The target is a winged helix-turn-helix domain-containing protein from Halobacteriales.

Target sequence: MDRQSAHWMKREDERILEFLEEEGLSTASLISREVFESVSMGHVRERLHMLAGAELVGSLTTDRTHWELTQAGQRYLDGDLDAENQPRPRLGRVLRND

Starting binder sequence: MKKELKKLRREIVLIFIKVKKENRPITERDRREVQKLVKTREALKLLREFLSRVRADMSDDEKQDLLHDFMKALKKLKKKEKKQ

Co-folded model of the target and the binder:
């Protein structure tokens, strides 16, 4: 089974998605501590927002503290979904010359 | 087993969110709703011990950590029960 990642995805994203598949609803703090030795909670939160922009994860609450896989996220892990075809995270967010 | 454990975890988190939004302690009704999701006396004992440790002044991270420890203990218990 080969997963079809998008160009914007990082290696941490695979680990985050796999943790959510195994454990279910989790916080960025828990993921940072349980999955990584040196990746900060802030970095994990950034990756979660990127993954949410592609609809691979979702936040249960409006304050975006508890995260879980979407159906698309599960299909990505199963090799049944090409992440490049998902909505592009940060698409149209800020179009500056920076 | 994973699906059922993830459902239990999700329901407990929903209670945490509801209790926080309503600014109230966990009630006996809340406990009964989650207790229906476990099937054995030993699982129920673990669940009750976990729920008794949850305090209203805990941060979201502290509650999630406590929940994760409980879920790990429950997972180990269920594996032991299957081998017996």
């Amino acid at each position: 089974m080969d997963r079809q990642s998008a160009h914007w995805m990082k290696r941490e994203d695979e680990r985050i998605l796999e943790f959510l598949e195994e454990e279910g609803l989790s916080t960025a703090s828990l993921i940072s501590r349980e999955v990584f030795e040196s990746v900060s909670m802030g970095h994990v939160r950034e990756r979660l927002h990127m993954l949410a922009g592609a609809e691979l994860v979702g936040s249960l609450t409006t304050d975006r503290t508890h995260w879980e896989l979407t159906q698309a996220g599960q299909r990505y892990l199963d090799g049944d979904l090409d992440a490049e075809n998902q909505p592009r995270p940060r698409l149209g967010r800020v179009l500056r010359n920076d | 087993m994973k699906k059922e454990l993830k459902k239990l975890r999700r329901e407990i988190v929903l209670i945490f969110i509801k209790v926080k939004k309503e600014n109230r302690p966990i009630t006996e009704r809340d406990r009964r709703e989650v207790q229906k999701l476990v099937k054995t006396r030993e699982a129920l004992k673990l669940l009750r011990e976990f729920l008794s440790r949850v305090r209203a002044d805990m941060s979201d991270d502290e509650k999630q950590d406590l929940l994760h420890d409980f879920m790990k203990a429950l997972k180990k218990l269920k594996k032991k029960e299957k081998k017996q």

All structures and outcomes here are computed predictions, and none has been tested experimentally.

Trial 1 makes R10I+V13I in helix 1 of the starting binder, our first baseline. R10 forms a salt bridge with target E68, and V13 rests against target L25 and H66. The variant ranks far worse and cannot be placed reliably on the target. Isoleucine cannot form the salt bridge, which may matter, but the two edits cannot be separated.

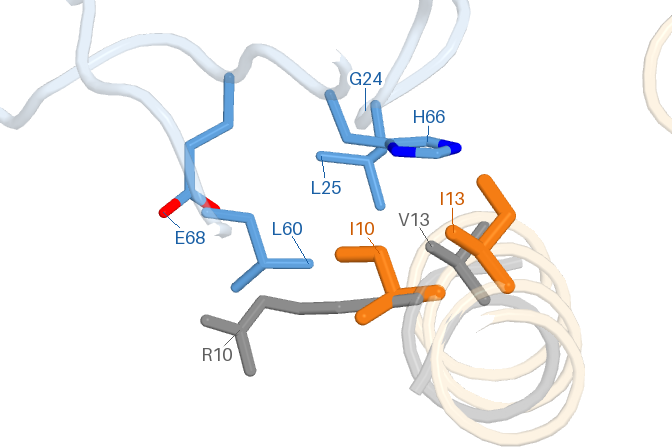
R10I+V13I near target L25, L60, H66 and E68, with old side chains gray, new ones orange and target residues blue. Only one of the repeated predictions is pictured each time, with dashes for its possible hydrogen bonds; the description keeps to bonds found in a majority of the models.

Trial 2 tries H68M in binder helix 4, where the histidine touches target E23, L30 and E34. The modelled interaction gets much weaker, and no dependable pose emerges. A compact, polar ring may suit this partly acidic patch better than a flexible, greasy chain.

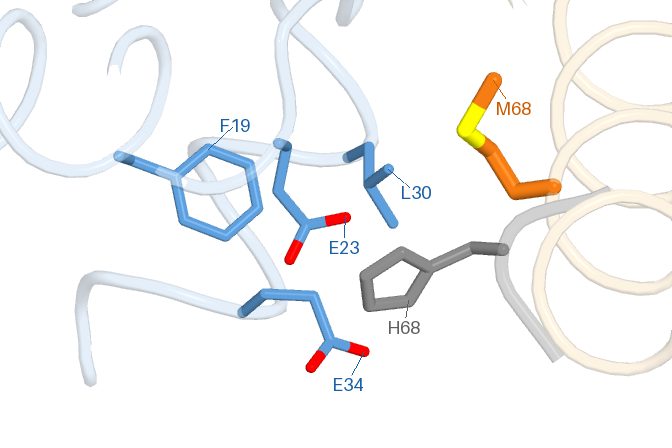
H68M beside target F19, E23, L30 and E34.

Trial 3 makes Q64F, also in helix 4, replacing a glutamine that lies against target T27 and L30. This is predicted to boost binding, and Q64F joins the baseline. The phenylalanine meets target S26, T27 and H66, although binder R9 loses its salt bridge to target E23. A broad, rigid ring probably covers this uncharged surface better than glutamine does.

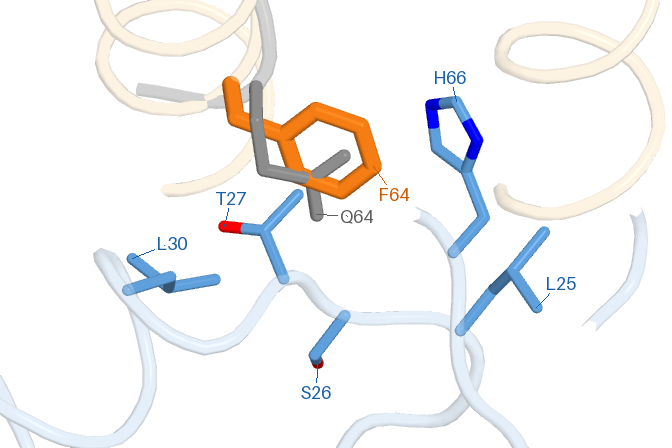
Q64F among target L25, S26, T27, L30 and H66.

Trial 4 tests H68F. In the new baseline, the histidine touches target F19, E23, L30 and E34 and hydrogen bonds to E34. The design ranks much worse. Phenylalanine keeps the same neighbours but cannot make the hydrogen bond, and binder K2 and K6 lose packing along target E22 to G24. Either loss could contribute.

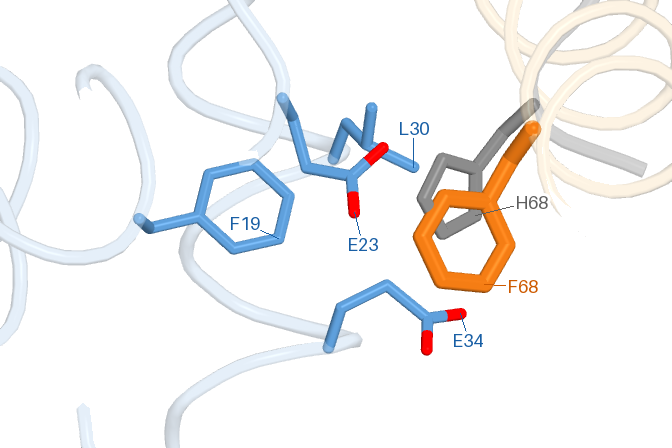
H68F with target F19, E23, L30 and E34.

Trial 5 combines R10K+L14Q in helix 1. R10 touches target L25 and pairs with target E68, while L14 sits against target L60. Predicted binding diminishes sharply. Lysine preserves both of the arginine's contacts, but glutamine only grazes L60, and binder H68 loses touch with target E23. Breaking the hydrophobic leucine pairing is the likelier cause, though it is not tested alone.

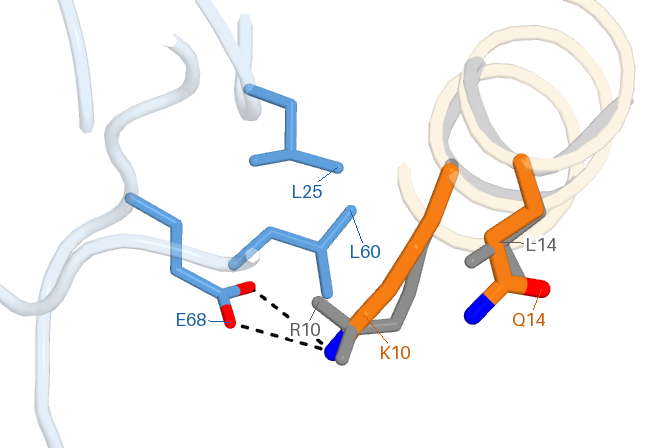
R10K+L14Q near target L25, L60 and E68.

Trial 6 makes V13H+F64L. V13 contacts target L25 and H66, and F64 contacts target S26, T27 and H66. The modelled interaction becomes far weaker, leaving the binder's placement uncertain. Both edits change the packing around H66, one adding polarity and the other removing an aromatic ring, so either could be responsible.

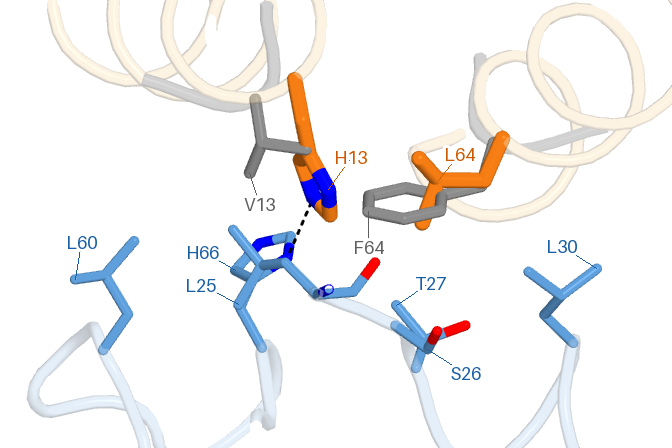
V13H+F64L around target L25, T27, L30, L60 and H66.

Trial 7 pairs R10W+D61H. R10 lies against target L25 and bridges to target E68, while binder D61, in helix 4, only brushes target S29. The pair ranks far worse, with no trustworthy pose. Tryptophan removes the positive charge and adds bulk, a plausible cost, but the histidine may contribute too.

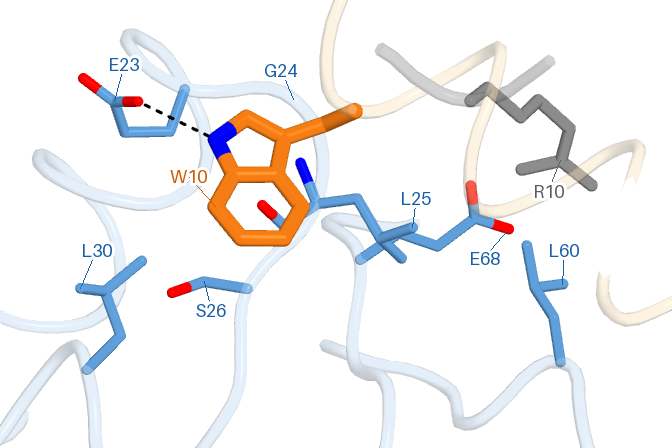
R10W with target L25, L60, E68 and nearby residues.

Trial 8 introduces R9E+I17M in helix 1. R9 lies along target E23 and G24 and hydrogen bonds to S26 and the backbone of E23 and L25. I17 touches target L60, T61 and H66. Binding is predicted to diminish greatly, and the complex has no reliable arrangement. Glutamate cannot donate those hydrogen bonds and may be repelled by E23, while the methionine's part is unknown.

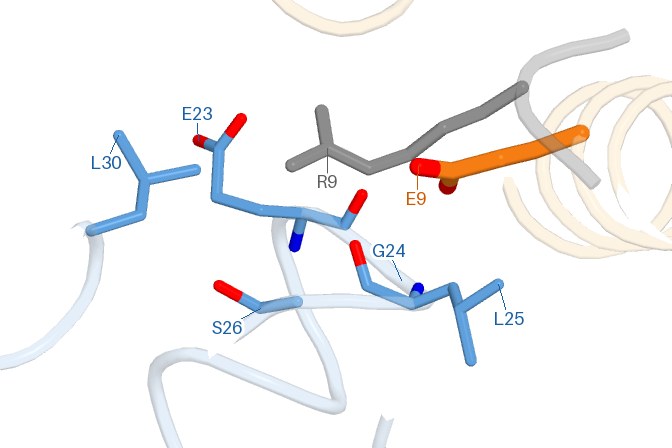
R9E beside target E23, G24, L25, S26 and L30.

Trial 9 makes E49D in binder helix 3, at a residue with no consistent target contact. The ranking is essentially unchanged, so the edit is not kept. Aspartate also stays clear of the target and retains the charge, which probably explains the indifference.

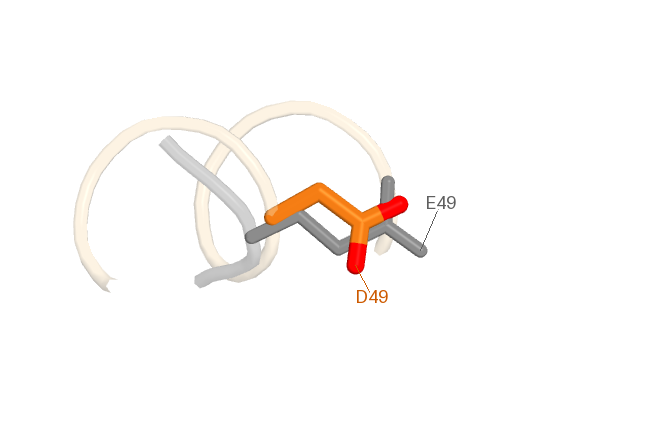
E49D, with no target residue close enough to draw.

Trial 10 tests D61M, at the binder aspartate that skims target S29. The modelled interaction gets much weaker. Methionine reaches target S29, L30 and R33, but other contacts disappear: binder K6 with target E23, binder I17 with target L60, and binder F64 with target S26. The longer side chain may nudge the binder out of position, so extra local contact need not help.

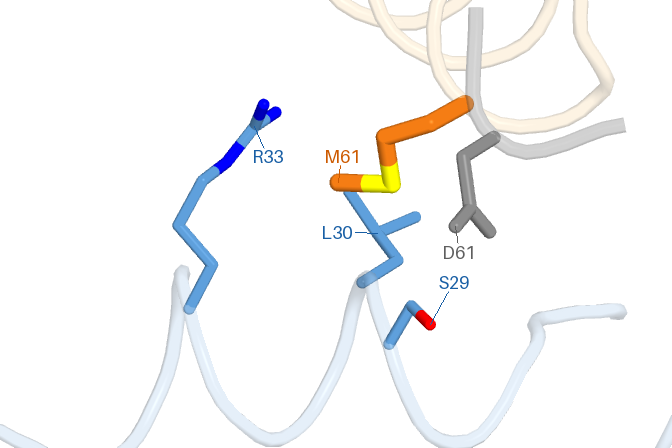
D61M next to target S29, L30 and R33.

Trial 11 combines I17V+K75H. I17 meets target L60, T61 and H66, and K75, in helix 4, forms salt bridges with target E22 and E23. Predicted binding holds about level, and the baseline stays. Valine keeps only T61, histidine makes no lasting contact, and binder F64 picks up target L30. Neither the isoleucine's full reach nor those salt bridges seems essential, although opposing effects could cancel.

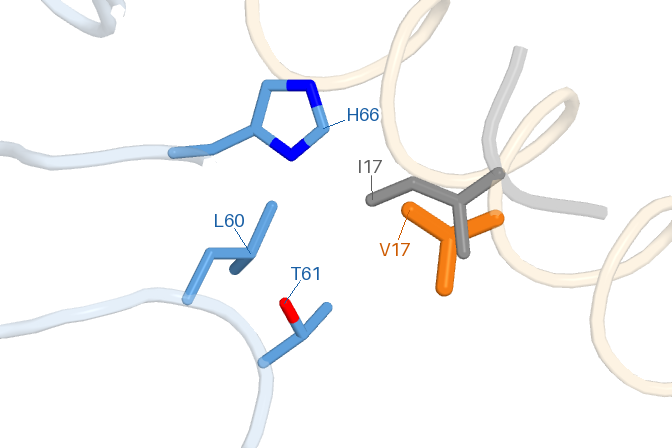
I17V near target L60, T61 and H66.

Trial 12 makes R9L+I17A, replacing the arginine that hydrogen bonds along target E23 to S26 and the isoleucine against target L60, T61 and H66. The variant ranks better, and both edits enter the baseline. Leucine settles against target L25, while alanine hardly reaches T61. Binder R10 gains target L60, and binder M1 takes over from K2 at the acidic edge, touching target E23 and forming a backbone hydrogen bond with E22. Hydrophobic packing at 9 and reduced bulk at 17 may let the helix seat better, but neither edit can be credited alone.

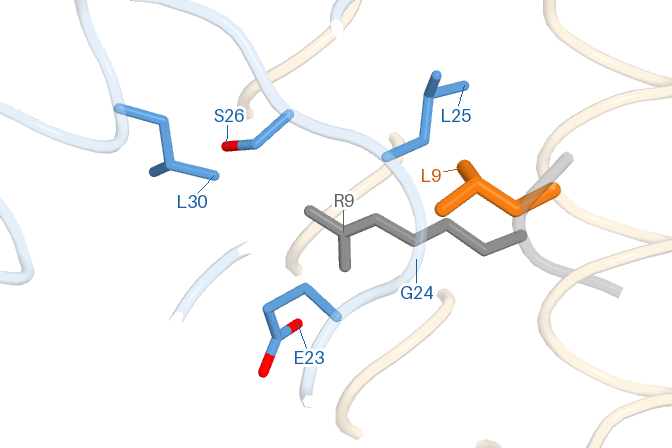
R9L among target E23, G24, L25, S26 and L30.

Trial 13 tries K6F+H68F. K6, in helix 1, touches target E23 and G24 and hydrogen bonds to the backbone of E21, while H68 now contacts only target L30. The modelled interaction is about as strong as before, and neither edit is adopted. F6 lies along target E22 to G24, F68 meets target F19, E23, L30 and E34, and binder K2 regains target E22 as M1 lets go. H68F may cost less than in trial 4 because this baseline has no hydrogen bond to E34 to lose, or because K6F compensates.

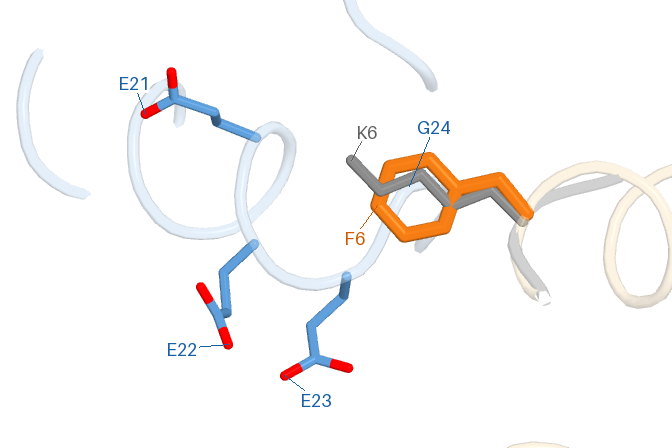
K6F alongside target E21, E22, E23 and G24.

Trial 14 makes L9W, at the leucine resting on target L25. This is predicted to diminish binding severely. Tryptophan still touches L25 and adds a hydrogen bond to its backbone, while binder D61 loses target S29. These contacts do not explain so large a drop, though the bulky ring may fit poorly.

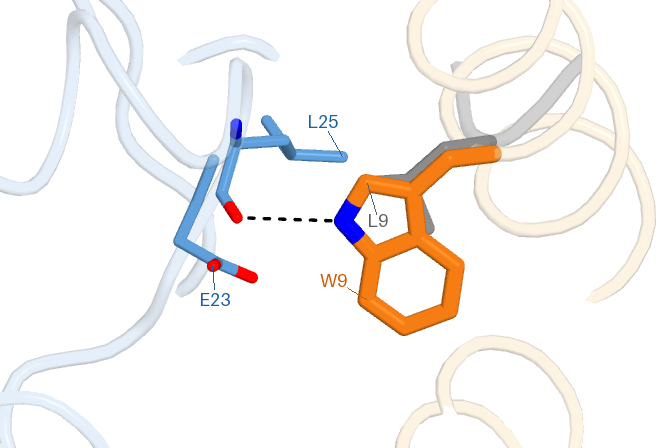
L9W beside target E23 and L25.

Trial 15 tests F64M. The phenylalanine now spans target L25, S26, T27, L30 and H66. The design ranks worse. Methionine holds only the two leucines, and contacts shift elsewhere, with binder K6 leaving the target E21 backbone and pairing with target E68. A slender chain apparently replaces only part of the ring's coverage.

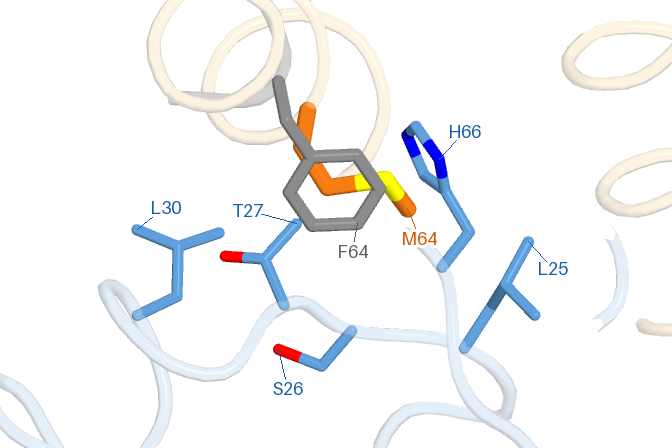
F64M with target L25, S26, T27, L30 and H66.

Trial 16 combines L9F+R10E. L9 contacts target L25, and R10 touches target L60 and pairs with target E68. The modelled interaction gets far weaker, and no credible pose is found. Reversing the charge facing E68 is a likely penalty, and a ring at 9 may add another.

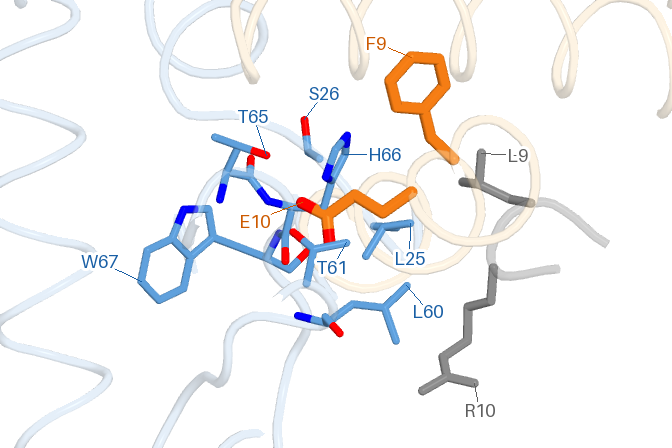
L9F+R10E laid onto the baseline's pose, near target L25, S26, L60, T61 and H66.

Trial 17 makes M1A+H68Q. M1, at the binder's tip, touches target E23 and shares a backbone hydrogen bond with E22, while H68 rests on target L30. The variant ranks far worse, with its position unresolved. Alanine could keep a backbone bond, so lost side-chain packing at either site seems the more plausible cause.

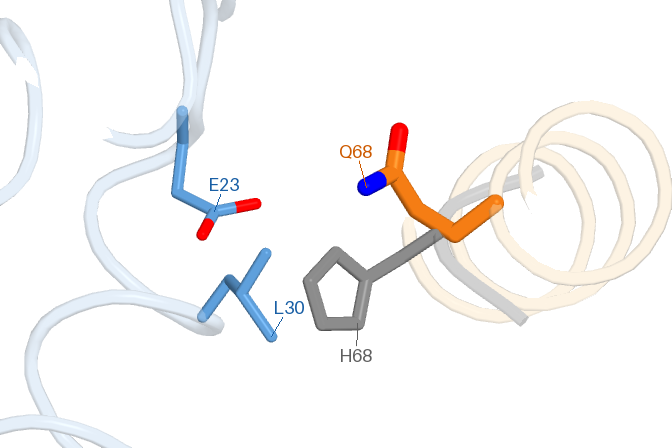
H68Q near target E23 and L30.

Trial 18 pairs L9I+H68A, at residues touching target L25 and L30 respectively. Predicted binding diminishes steeply, and the binder finds no convincing placement. Alanine is probably too short to reach L30, and isoleucine, which branches closer to the backbone than leucine, may fit differently against L25. Their shares cannot be told apart.

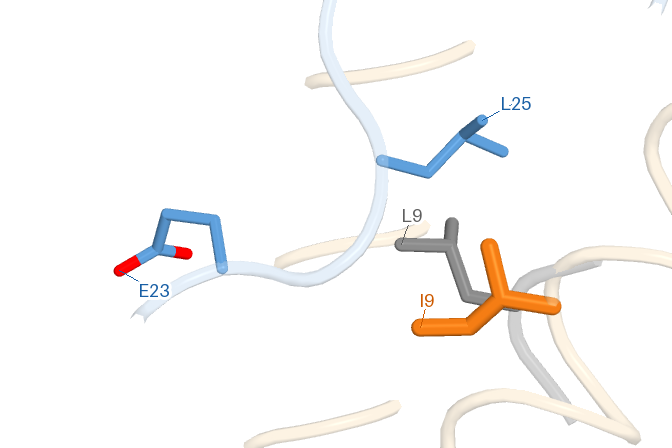
L9I beside target E23 and L25.

Trial 19 makes F64G, at the ring covering target L25, S26, T27, L30 and H66. The modelled interaction gets much weaker. Glycine scarcely reaches L30, and new contacts from binder A17 to target T61 and binder K20 to target D63 do not make up for it. Losing the side chain probably leaves a gap, and glycine also tends to destabilise helices.

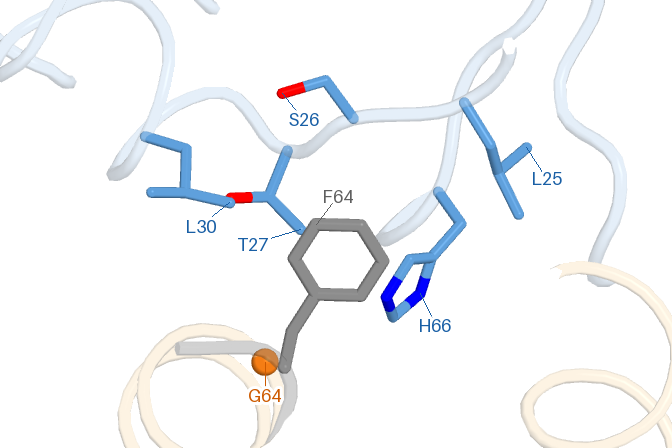
F64G amid target L25, S26, T27, L30 and H66.

The best design overall is the baseline from trial 12, carrying R9L+I17A+Q64F. It ranks far better than the start, and its interface is predicted with confidence.

Final binder sequence: MKKELKKLLREIVLIFAKVKKENRPITERDRREVQKLVKTREALKLLREFLSRVRADMSDDEKFDLLHDFMKALKKLKKKEKKQ

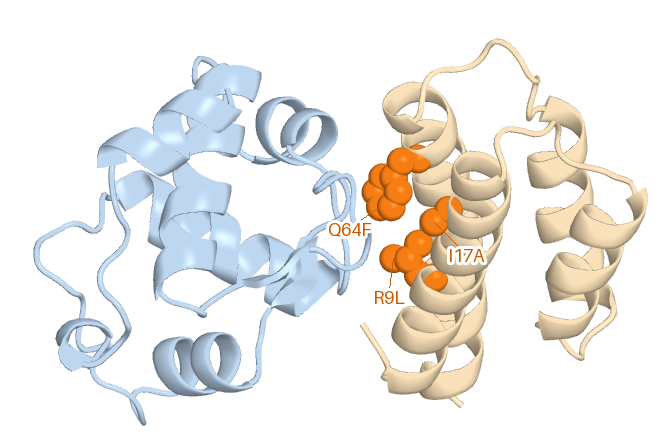
The final complex, with the target pale blue, the binder pale orange and side chains that differ from the start as orange spheres.

The predictions favor a binder whose helices 1 and 4 cover the target's L25, L30, L60 and H66. The clearest preference is for phenylalanine at binder position 64, which outranks glutamine, methionine and glycine. Helix 1 supplies moderately sized hydrophobic side chains: L9 against target L25, V13 against target L25, L60 and H66, and L14 against target L60. Position 17 can be small, at least alongside L9.

Around this core, the predictions favor a positive residue at binder position 10 facing target E68, though every edit there came with another. Histidine is the safest choice at binder 68, where phenylalanine holds level only with K6F on the later baseline. Further salt bridges join binder K20, D65 and K75 to target D63, R33 and E23 respectively, but the first two are untested and the last appears dispensable.

The predictions argue against tryptophan at binder 9, methionine at 61 or 68, and giving up the ring at 64. On the weaker evidence of paired edits, they also disfavor acidic residues at 9 or 10 and polar ones at 13 or 14.